# Substitutions in a minibinder against an Arundinibacter roseus DUF2147 protein

The target was the DUF2147 domain-containing protein from Arundinibacter roseus.

Target sequence: MKCLWSMLLLLATVTASAQTTSNDITGKWMAEDGSARFEIYKSGNEYRGKITWLKNPKGSKATDQRNPDKSLRNRPILGLEILTGLKYHPSENTWNGGRLYSPENGVYADASVTRVDINTIKIQGRKYGVAKTKTWKRYED

Starting minibinder: DDDLNFFLFASENGFIVYVYTSDGRFIMRVPFKPDKDSVPPNFEDVDEDSISEEQQRKILMSLIRKLSEETGYSISEVIEIFKRNGYELDGLQ

Nobody measured binding here, and every structure and effect below came from a structure prediction model.

## Design 1: Asn13Asp

Asn13 sat in a binder loop with no lasting contact to the target. Changing it to aspartate was predicted to be harmless, though no help either. Asp13 also stayed clear of the target, so the added charge probably had nothing to act on. The starting design remained the parent sequence.

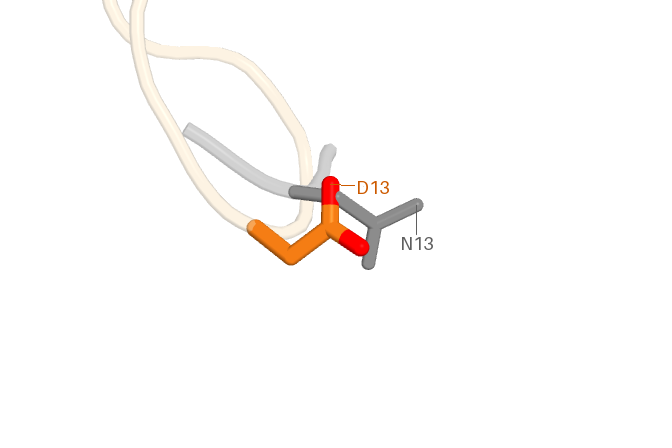
Asn13Asp, with no target residue near enough to draw; close-ups show the old side chain in gray, the new one in orange and target residues in blue. Here and below, any dashes link polar atoms that lie close in one sampled model; only those that persist from model to model count as bonds in the text.

## Design 2: Glu88Asp

The binder's loop residue Glu88 hydrogen-bonded to the target's Gln124 and Thr133, and lay against its Ala131 with a backbone-to-backbone hydrogen bond. With aspartate here, the binder was predicted to bind much more weakly, and Glu88 stayed.

The model could not place this variant reliably, so there were no new contacts to read. Aspartate tends to disfavor an extended backbone, and it may have upset the pairing with Ala131.

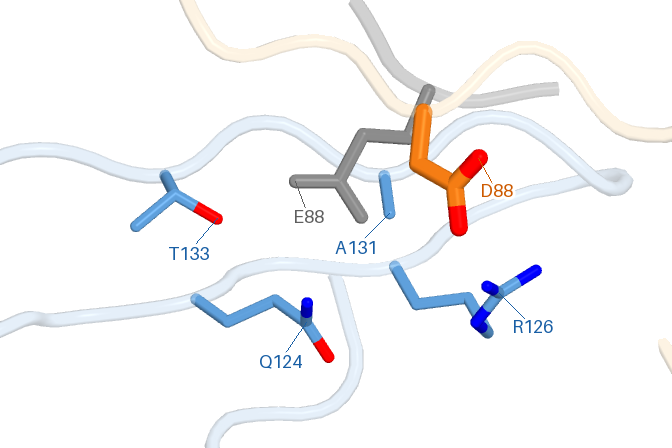
Glu88Asp beside the target's Gln124, Arg126, Ala131 and Thr133.

## Design 3: Glu48Tyr

Glu48, in a binder loop, rested on the target's Lys127 and Tyr128, hydrogen-bonded to the Tyr128 backbone and sat near the like-charged Asp110. Tyrosine left the modelled interaction essentially unchanged and was not adopted.

Tyr48 still touched Lys127 and Tyr128, with neither the hydrogen bond nor the charge repulsion. Those two changes may have cancelled out.

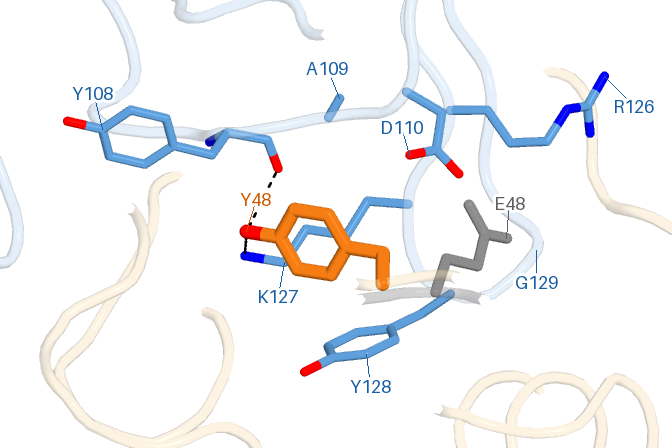
Glu48Tyr among target residues including Tyr108, Asp110, Lys127 and Tyr128.

## Design 4: Phe9Trp

Phe9, on the binder's first strand, leaned against the target's Arg66 and Asn105. Tryptophan was predicted to weaken binding, so the parent sequence stood.

No dependable complex emerged. The larger ring may have fitted poorly, which would matter because the flanking binder residues, Leu8 and Ala10, both made backbone hydrogen bonds to Asn105.

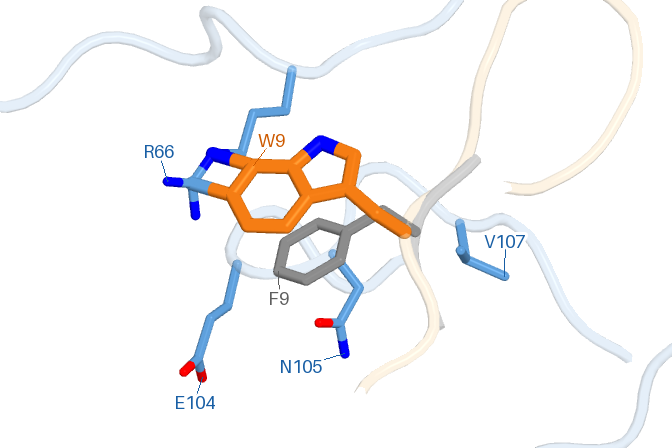
Phe9Trp with the target's Arg66, Glu104, Asn105 and Val107.

## Design 5: Asn85Trp

Asn85, on the binder's second helix, only grazed the target's Lys132. The modelled interaction got far weaker with tryptophan, and the substitution was discarded.

The binder's placement became uncertain, and so faint an original contact did not explain the loss. A bulky ring might have disturbed the loop that followed, where binder residues 87 to 90 ran along the target.

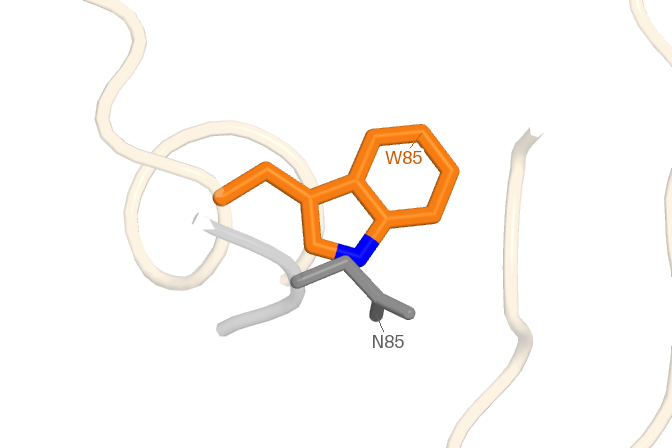
Asn85Trp laid onto the parent sequence's pose, with no target residue close enough to draw.

## Design 6: Glu12Pro, Pro34Val and Gln56Asn

The binder's loop residues Glu12 and Pro34 had no persistent target contacts, while Gln56, on its first helix, lay against the target's Tyr128. Together the three substitutions were predicted to be helpful, and this became the parent sequence.

Pro12 remained out of contact, Val34 now reached Tyr128, and Asn56 touched both Tyr128 and Gly129. Closer packing around that exposed tyrosine was a plausible reason, and proline may have stiffened its loop, but no single substitution could be credited.

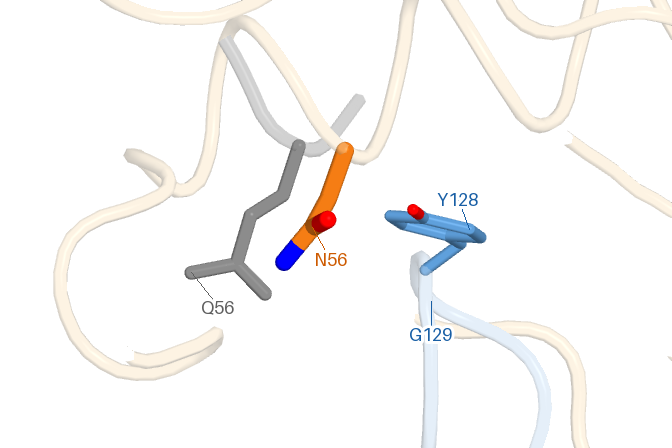
Gln56Asn next to the target's Tyr128 and Gly129.

## Design 7: Ser11Gln

Ser11, in the loop after the binder's first strand, made no regular contact with the target. The glutamine variant was predicted to bind more tightly and was carried forward.

Gln11 brushed the target's Val107, Lys127 and Tyr128, while the binder's Asn56 lost touch with Gly129. The longer side chain may have filled a gap, although such light contacts were a thin explanation.

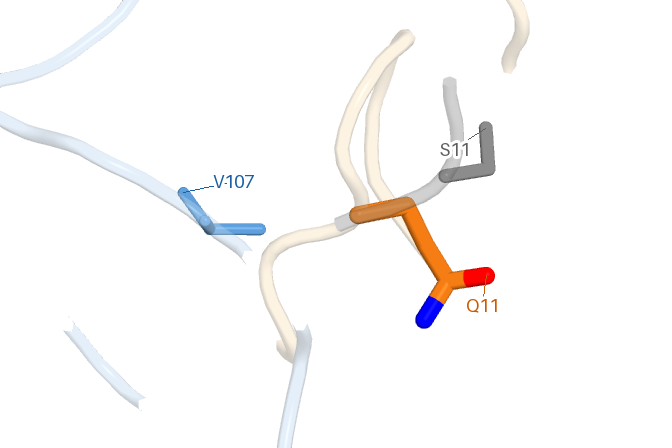
Ser11Gln near the target's Val107.

## Design 8: Gly86Tyr

Gly86, in the loop after the binder's second helix, made glancing contact with the target's Ala131 and Lys132. Tyrosine was predicted to be very harmful and was left behind.

The model found no trustworthy binding arrangement. Glycine just past a helix often adopts backbone angles that other residues find costly, so tyrosine may have distorted the turn or simply lacked room.

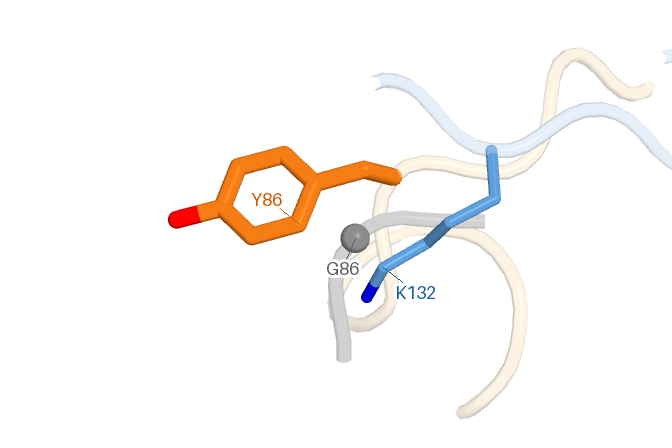
Gly86Tyr laid onto the parent sequence's pose, beside the target's Lys132.

## Design 9: Leu60Val

In the parent sequence, Leu60 on the binder's first helix only skimmed the target's Tyr128, Gly129 and Val130. Valine was predicted to strengthen binding and joined the parent sequence.

Val60 settled against Gly129. The binder's Asn56 regained its contact with Gly129 and hydrogen-bonded to that backbone, and its Glu88 formed a salt bridge with the target's Arg126. Since glycine has no side chain, a shorter hydrophobic partner probably let the helix approach more closely.

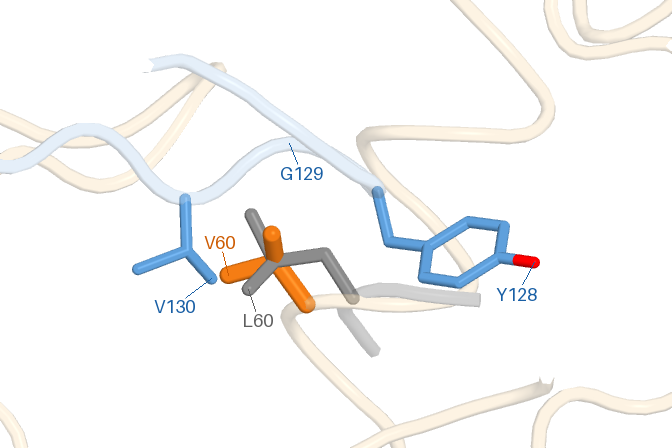
Leu60Val facing the target's Tyr128, Gly129 and Val130.

## Design 10: Asn13Asp on the updated parent sequence

By now the binder's Asn13 was lightly touching the target's Tyr128. This time the aspartate variant was predicted to bind better, and it became the parent sequence.

Asp13 itself still only grazed Tyr128. Elsewhere, the binder's Pro40 came to rest on Tyr128, and its Asn42 hydrogen-bonded to the backbone of the target's Gly106 and Tyr108. The contact from binder Ala10 to target Val107 disappeared, as did the Glu88 salt bridge to Arg126. The benefit therefore looked indirect, and the contrast with design 1 suggested that it depended on the substitutions adopted in between.

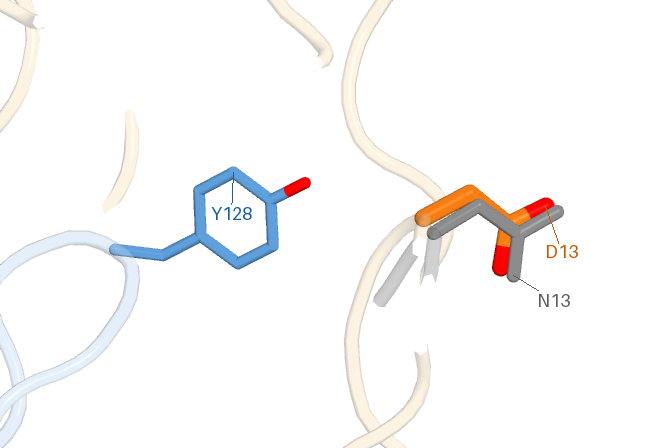
Asn13Asp close to the target's Tyr128.

## Design 11: Val46Phe

Val46, in a binder loop, hydrogen-bonded through its backbone to the target's Arg99. With phenylalanine the binder was predicted to bind worse, so valine was retained.

Phe46 kept that bond and added packing against the target's Arg99 and Tyr108. The binder's Glu48 gained a salt bridge to Arg99, and its Ala10 met Val107 again. However, binder Pro40 left Tyr128, Asn42 lost its bond to Gly106, and Glu44 came off the target's Leu72. The ring seemed to gain its contacts by displacing the rest of the loop.

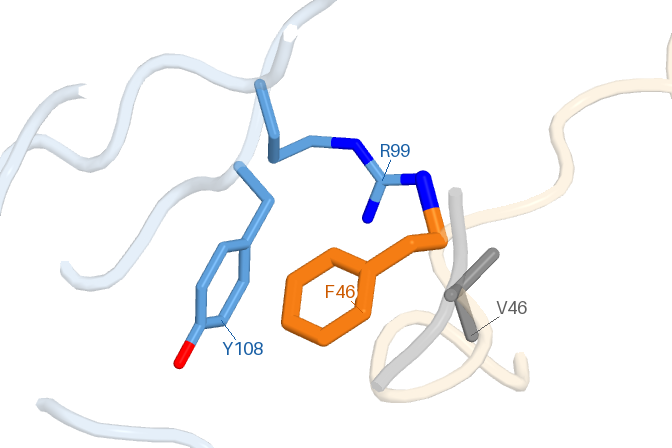
Val46Phe with the target's Arg99 and Tyr108.

## Design 12: Asn42Leu

The binder's loop residue Asn42 hydrogen-bonded to the backbone of the target's Gly106 and Tyr108. Leucine made the modelled interaction weaker and was not kept.

Leu42 held no lasting contact. Binder Pro40 lost Tyr128, and Glu44 lost both its packing with the target's Leu72 and its salt bridge to Arg75. The Ala10 contact with Val107 and the Glu88 bridge to Arg126 returned without making up the difference. Leucine's side chain cannot hydrogen-bond, so the loop had probably lost an anchor.

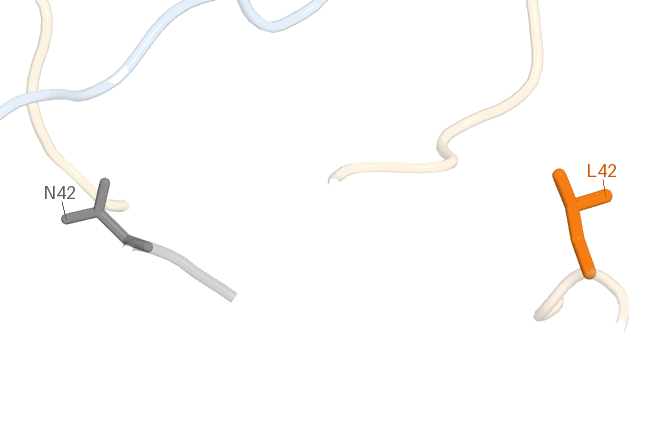
Asn42Leu with the old binder laid onto the new pose, and no target residue near enough to draw.

## Design 13: Leu8Met

Leu8, on the binder's first strand, lay against the target's Val130. Methionine was predicted to be harmful, and the parent sequence was unchanged.

Met8 still touched Val130. The binder's Asp49 no longer packed against the target's Lys127, while Glu88 recovered its bridge to Arg126. These small shifts did not clearly account for the result, though flexible methionine may have made a looser hydrophobic fit than branched leucine.

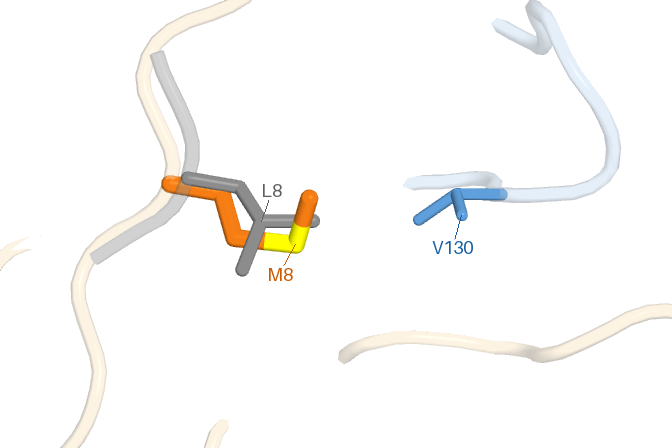
Leu8Met against the target's Val130.

## Design 14: Glu88Ile

At this stage the binder's Glu88 held the target only through its backbone hydrogen bond with Ala131. Isoleucine was predicted to bind about as well, and glutamate stayed in place.

Ile88 preserved that bond and also rested on Ala131. Read alongside design 2, which had a different parent sequence, this suggested that backbone pairing mattered more than charge. Isoleucine suits an extended chain much better than aspartate does.

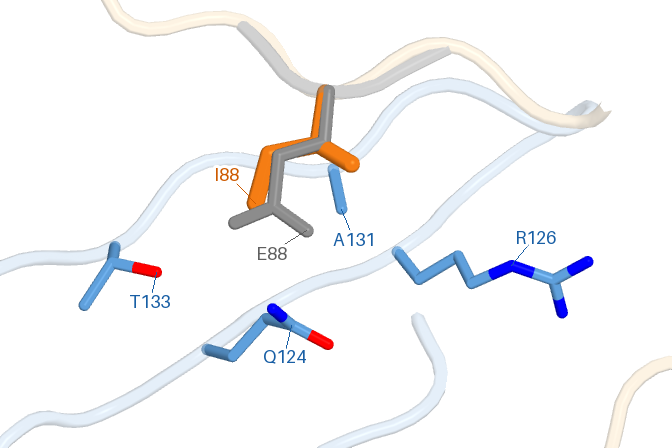
Glu88Ile beside the target's Gln124, Arg126, Ala131 and Thr133.

## Design 15: Ala10Met, Glu44Lys and Val60Asn

Ala10, on the binder's first strand, made a backbone hydrogen bond to the target's Asn105. The loop residue Glu44 lay against the target's Leu72 and Tyr108, hydrogen-bonded to Tyr108 and formed a salt bridge with Arg75. Val60, on the first helix, touched Gly129. The combination was predicted to weaken binding sharply, and none of it was carried forward.

Met10 traded the hydrogen bond for packing with the target's Val107 and Lys127, Lys44 lost contact, and Asn60 hydrogen-bonded to the Gly129 backbone. Binder Phe9, Pro40 and Asn42 lost contacts with Asn105, Tyr128 and Gly106, respectively, although the Glu88 bridge to Arg126 reappeared. Repulsion between Lys44 and Arg75 was an obvious suspect, but the three effects could not be separated.

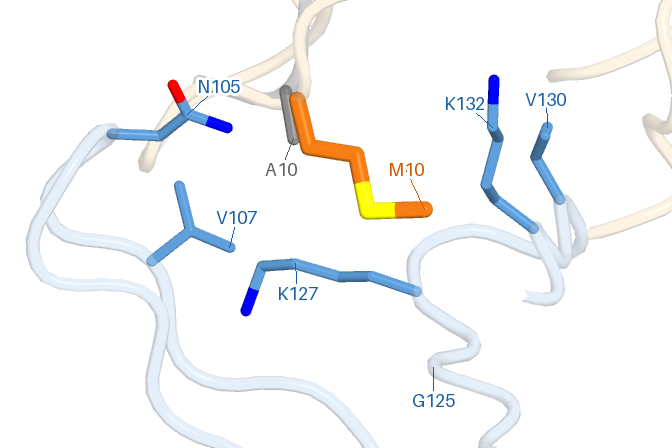
Ala10Met among target residues including Asn105, Val107, Lys127 and Val130.

## Design 16: Pro41Arg, Phe43Leu and Glu44Gln

All three positions belonged to one binder loop. Pro41 grazed the target's Arg99, Phe43 rested on its Pro68, and Glu44 engaged Leu72, Arg75 and Tyr108. The variant was predicted to bind more weakly and was set aside.

None of the new residues held a steady contact. Binder Pro40 and Asn42 also let go, while the Ala10 contact with Val107 and the Glu88 bridge to Arg126 came back. The loop appeared to have peeled away, perhaps through some mix of lost rigidity, aromatic packing and negative charge.

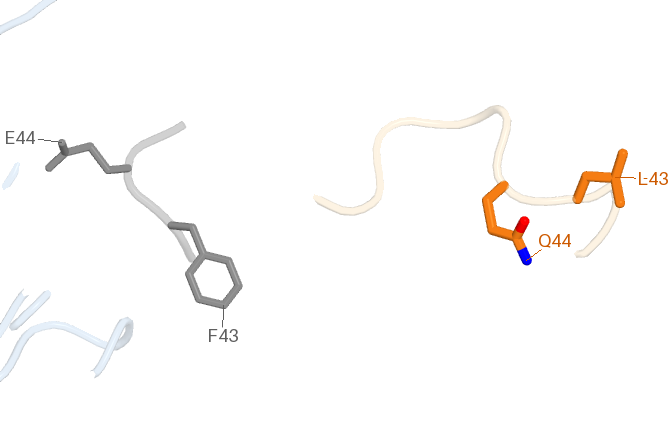
Glu44Gln and Phe43Leu with the old binder laid onto the new pose, and no target residue close enough to draw.

## Design 17: Phe15Ala

Phe15, on the binder's second strand, packed against the target's Tyr128 and Val130. The alanine variant was predicted to bind far worse, so phenylalanine stayed.

Ala15 made no lasting contact, and the binder shifted on the target. Its Pro40 and Asn42 contacts vanished, though Ala10 touched Val107. Removing the ring probably left a hole in the hydrophobic surface that held Tyr128 and Val130.

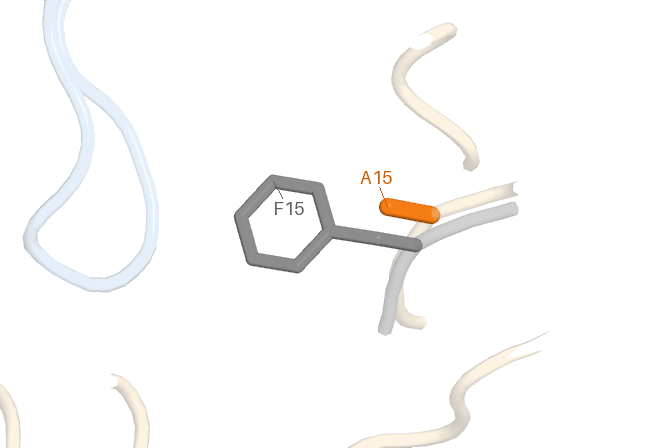
Phe15Ala with the old binder laid onto the new pose, and no target residue near enough to draw.

## The best sequence and what the predictions favored

Design 10 was the best overall, carrying Ser11Gln, Glu12Pro, Asn13Asp, Pro34Val, Gln56Asn and Leu60Val. It was predicted to bind far better than the starting design, with a confidently modelled interface.

Final minibinder: DDDLNFFLFAQPDGFIVYVYTSDGRFIMRVPFKVDKDSVPPNFEDVDEDSISEEQNRKIVMSLIRKLSEETGYSISEVIEIFKRNGYELDGLQ

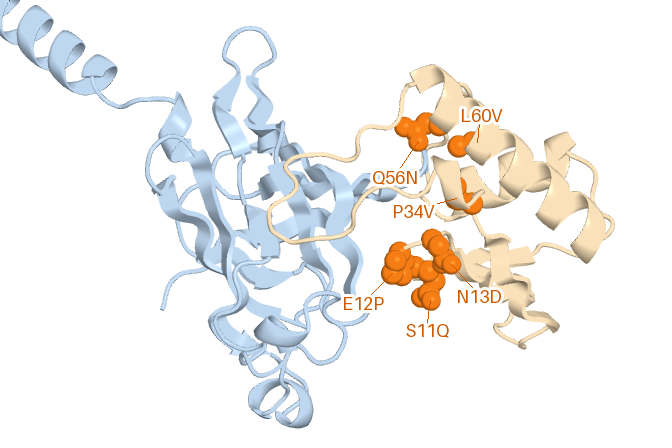
The final complex, with the target in pale blue, the binder in pale orange and side chains that differ from the start as orange spheres.

Above all, the predictions favored a snug, mostly hydrophobic cradle for the target's Tyr128, Gly129 and Val130. Binder Phe15, Val34, Pro40, Ile51, Asn56 and Ile59 surrounded the tyrosine, Val60 met the glycine, and Leu8, Phe15, Tyr87 and Leu89 covered the valine. The preferred side chains were an aromatic ring at 15, leucine at 8 and a compact hydrophobic residue at 60. In the nearby binder loop, glutamine at 11 and aspartate at 13 were favored despite little direct contact.

Backbone hydrogen bonds flanked this cradle, from binder Ala10 to target Asn105, and from binder residues 88 and 90 to target Ala131 and Gly129. Binder Asp90 also paired with the target's Arg126. Position 88 accepted glutamate or isoleucine, but aspartate was strongly disfavored.

A second patch used binder Asn42 to hydrogen-bond to the target's Gly106 and Tyr108 backbone, with acidic Glu44 facing Arg75 and Asp49 facing Arg99 and Lys127. The predictions favored keeping Asn42 polar and, less certainly because it only changed in combinations, Glu44 acidic. They went against large rings replacing binder Phe9, Val46, Asn85 or Gly86, and against gaining a local contact at the cost of loosening a whole loop.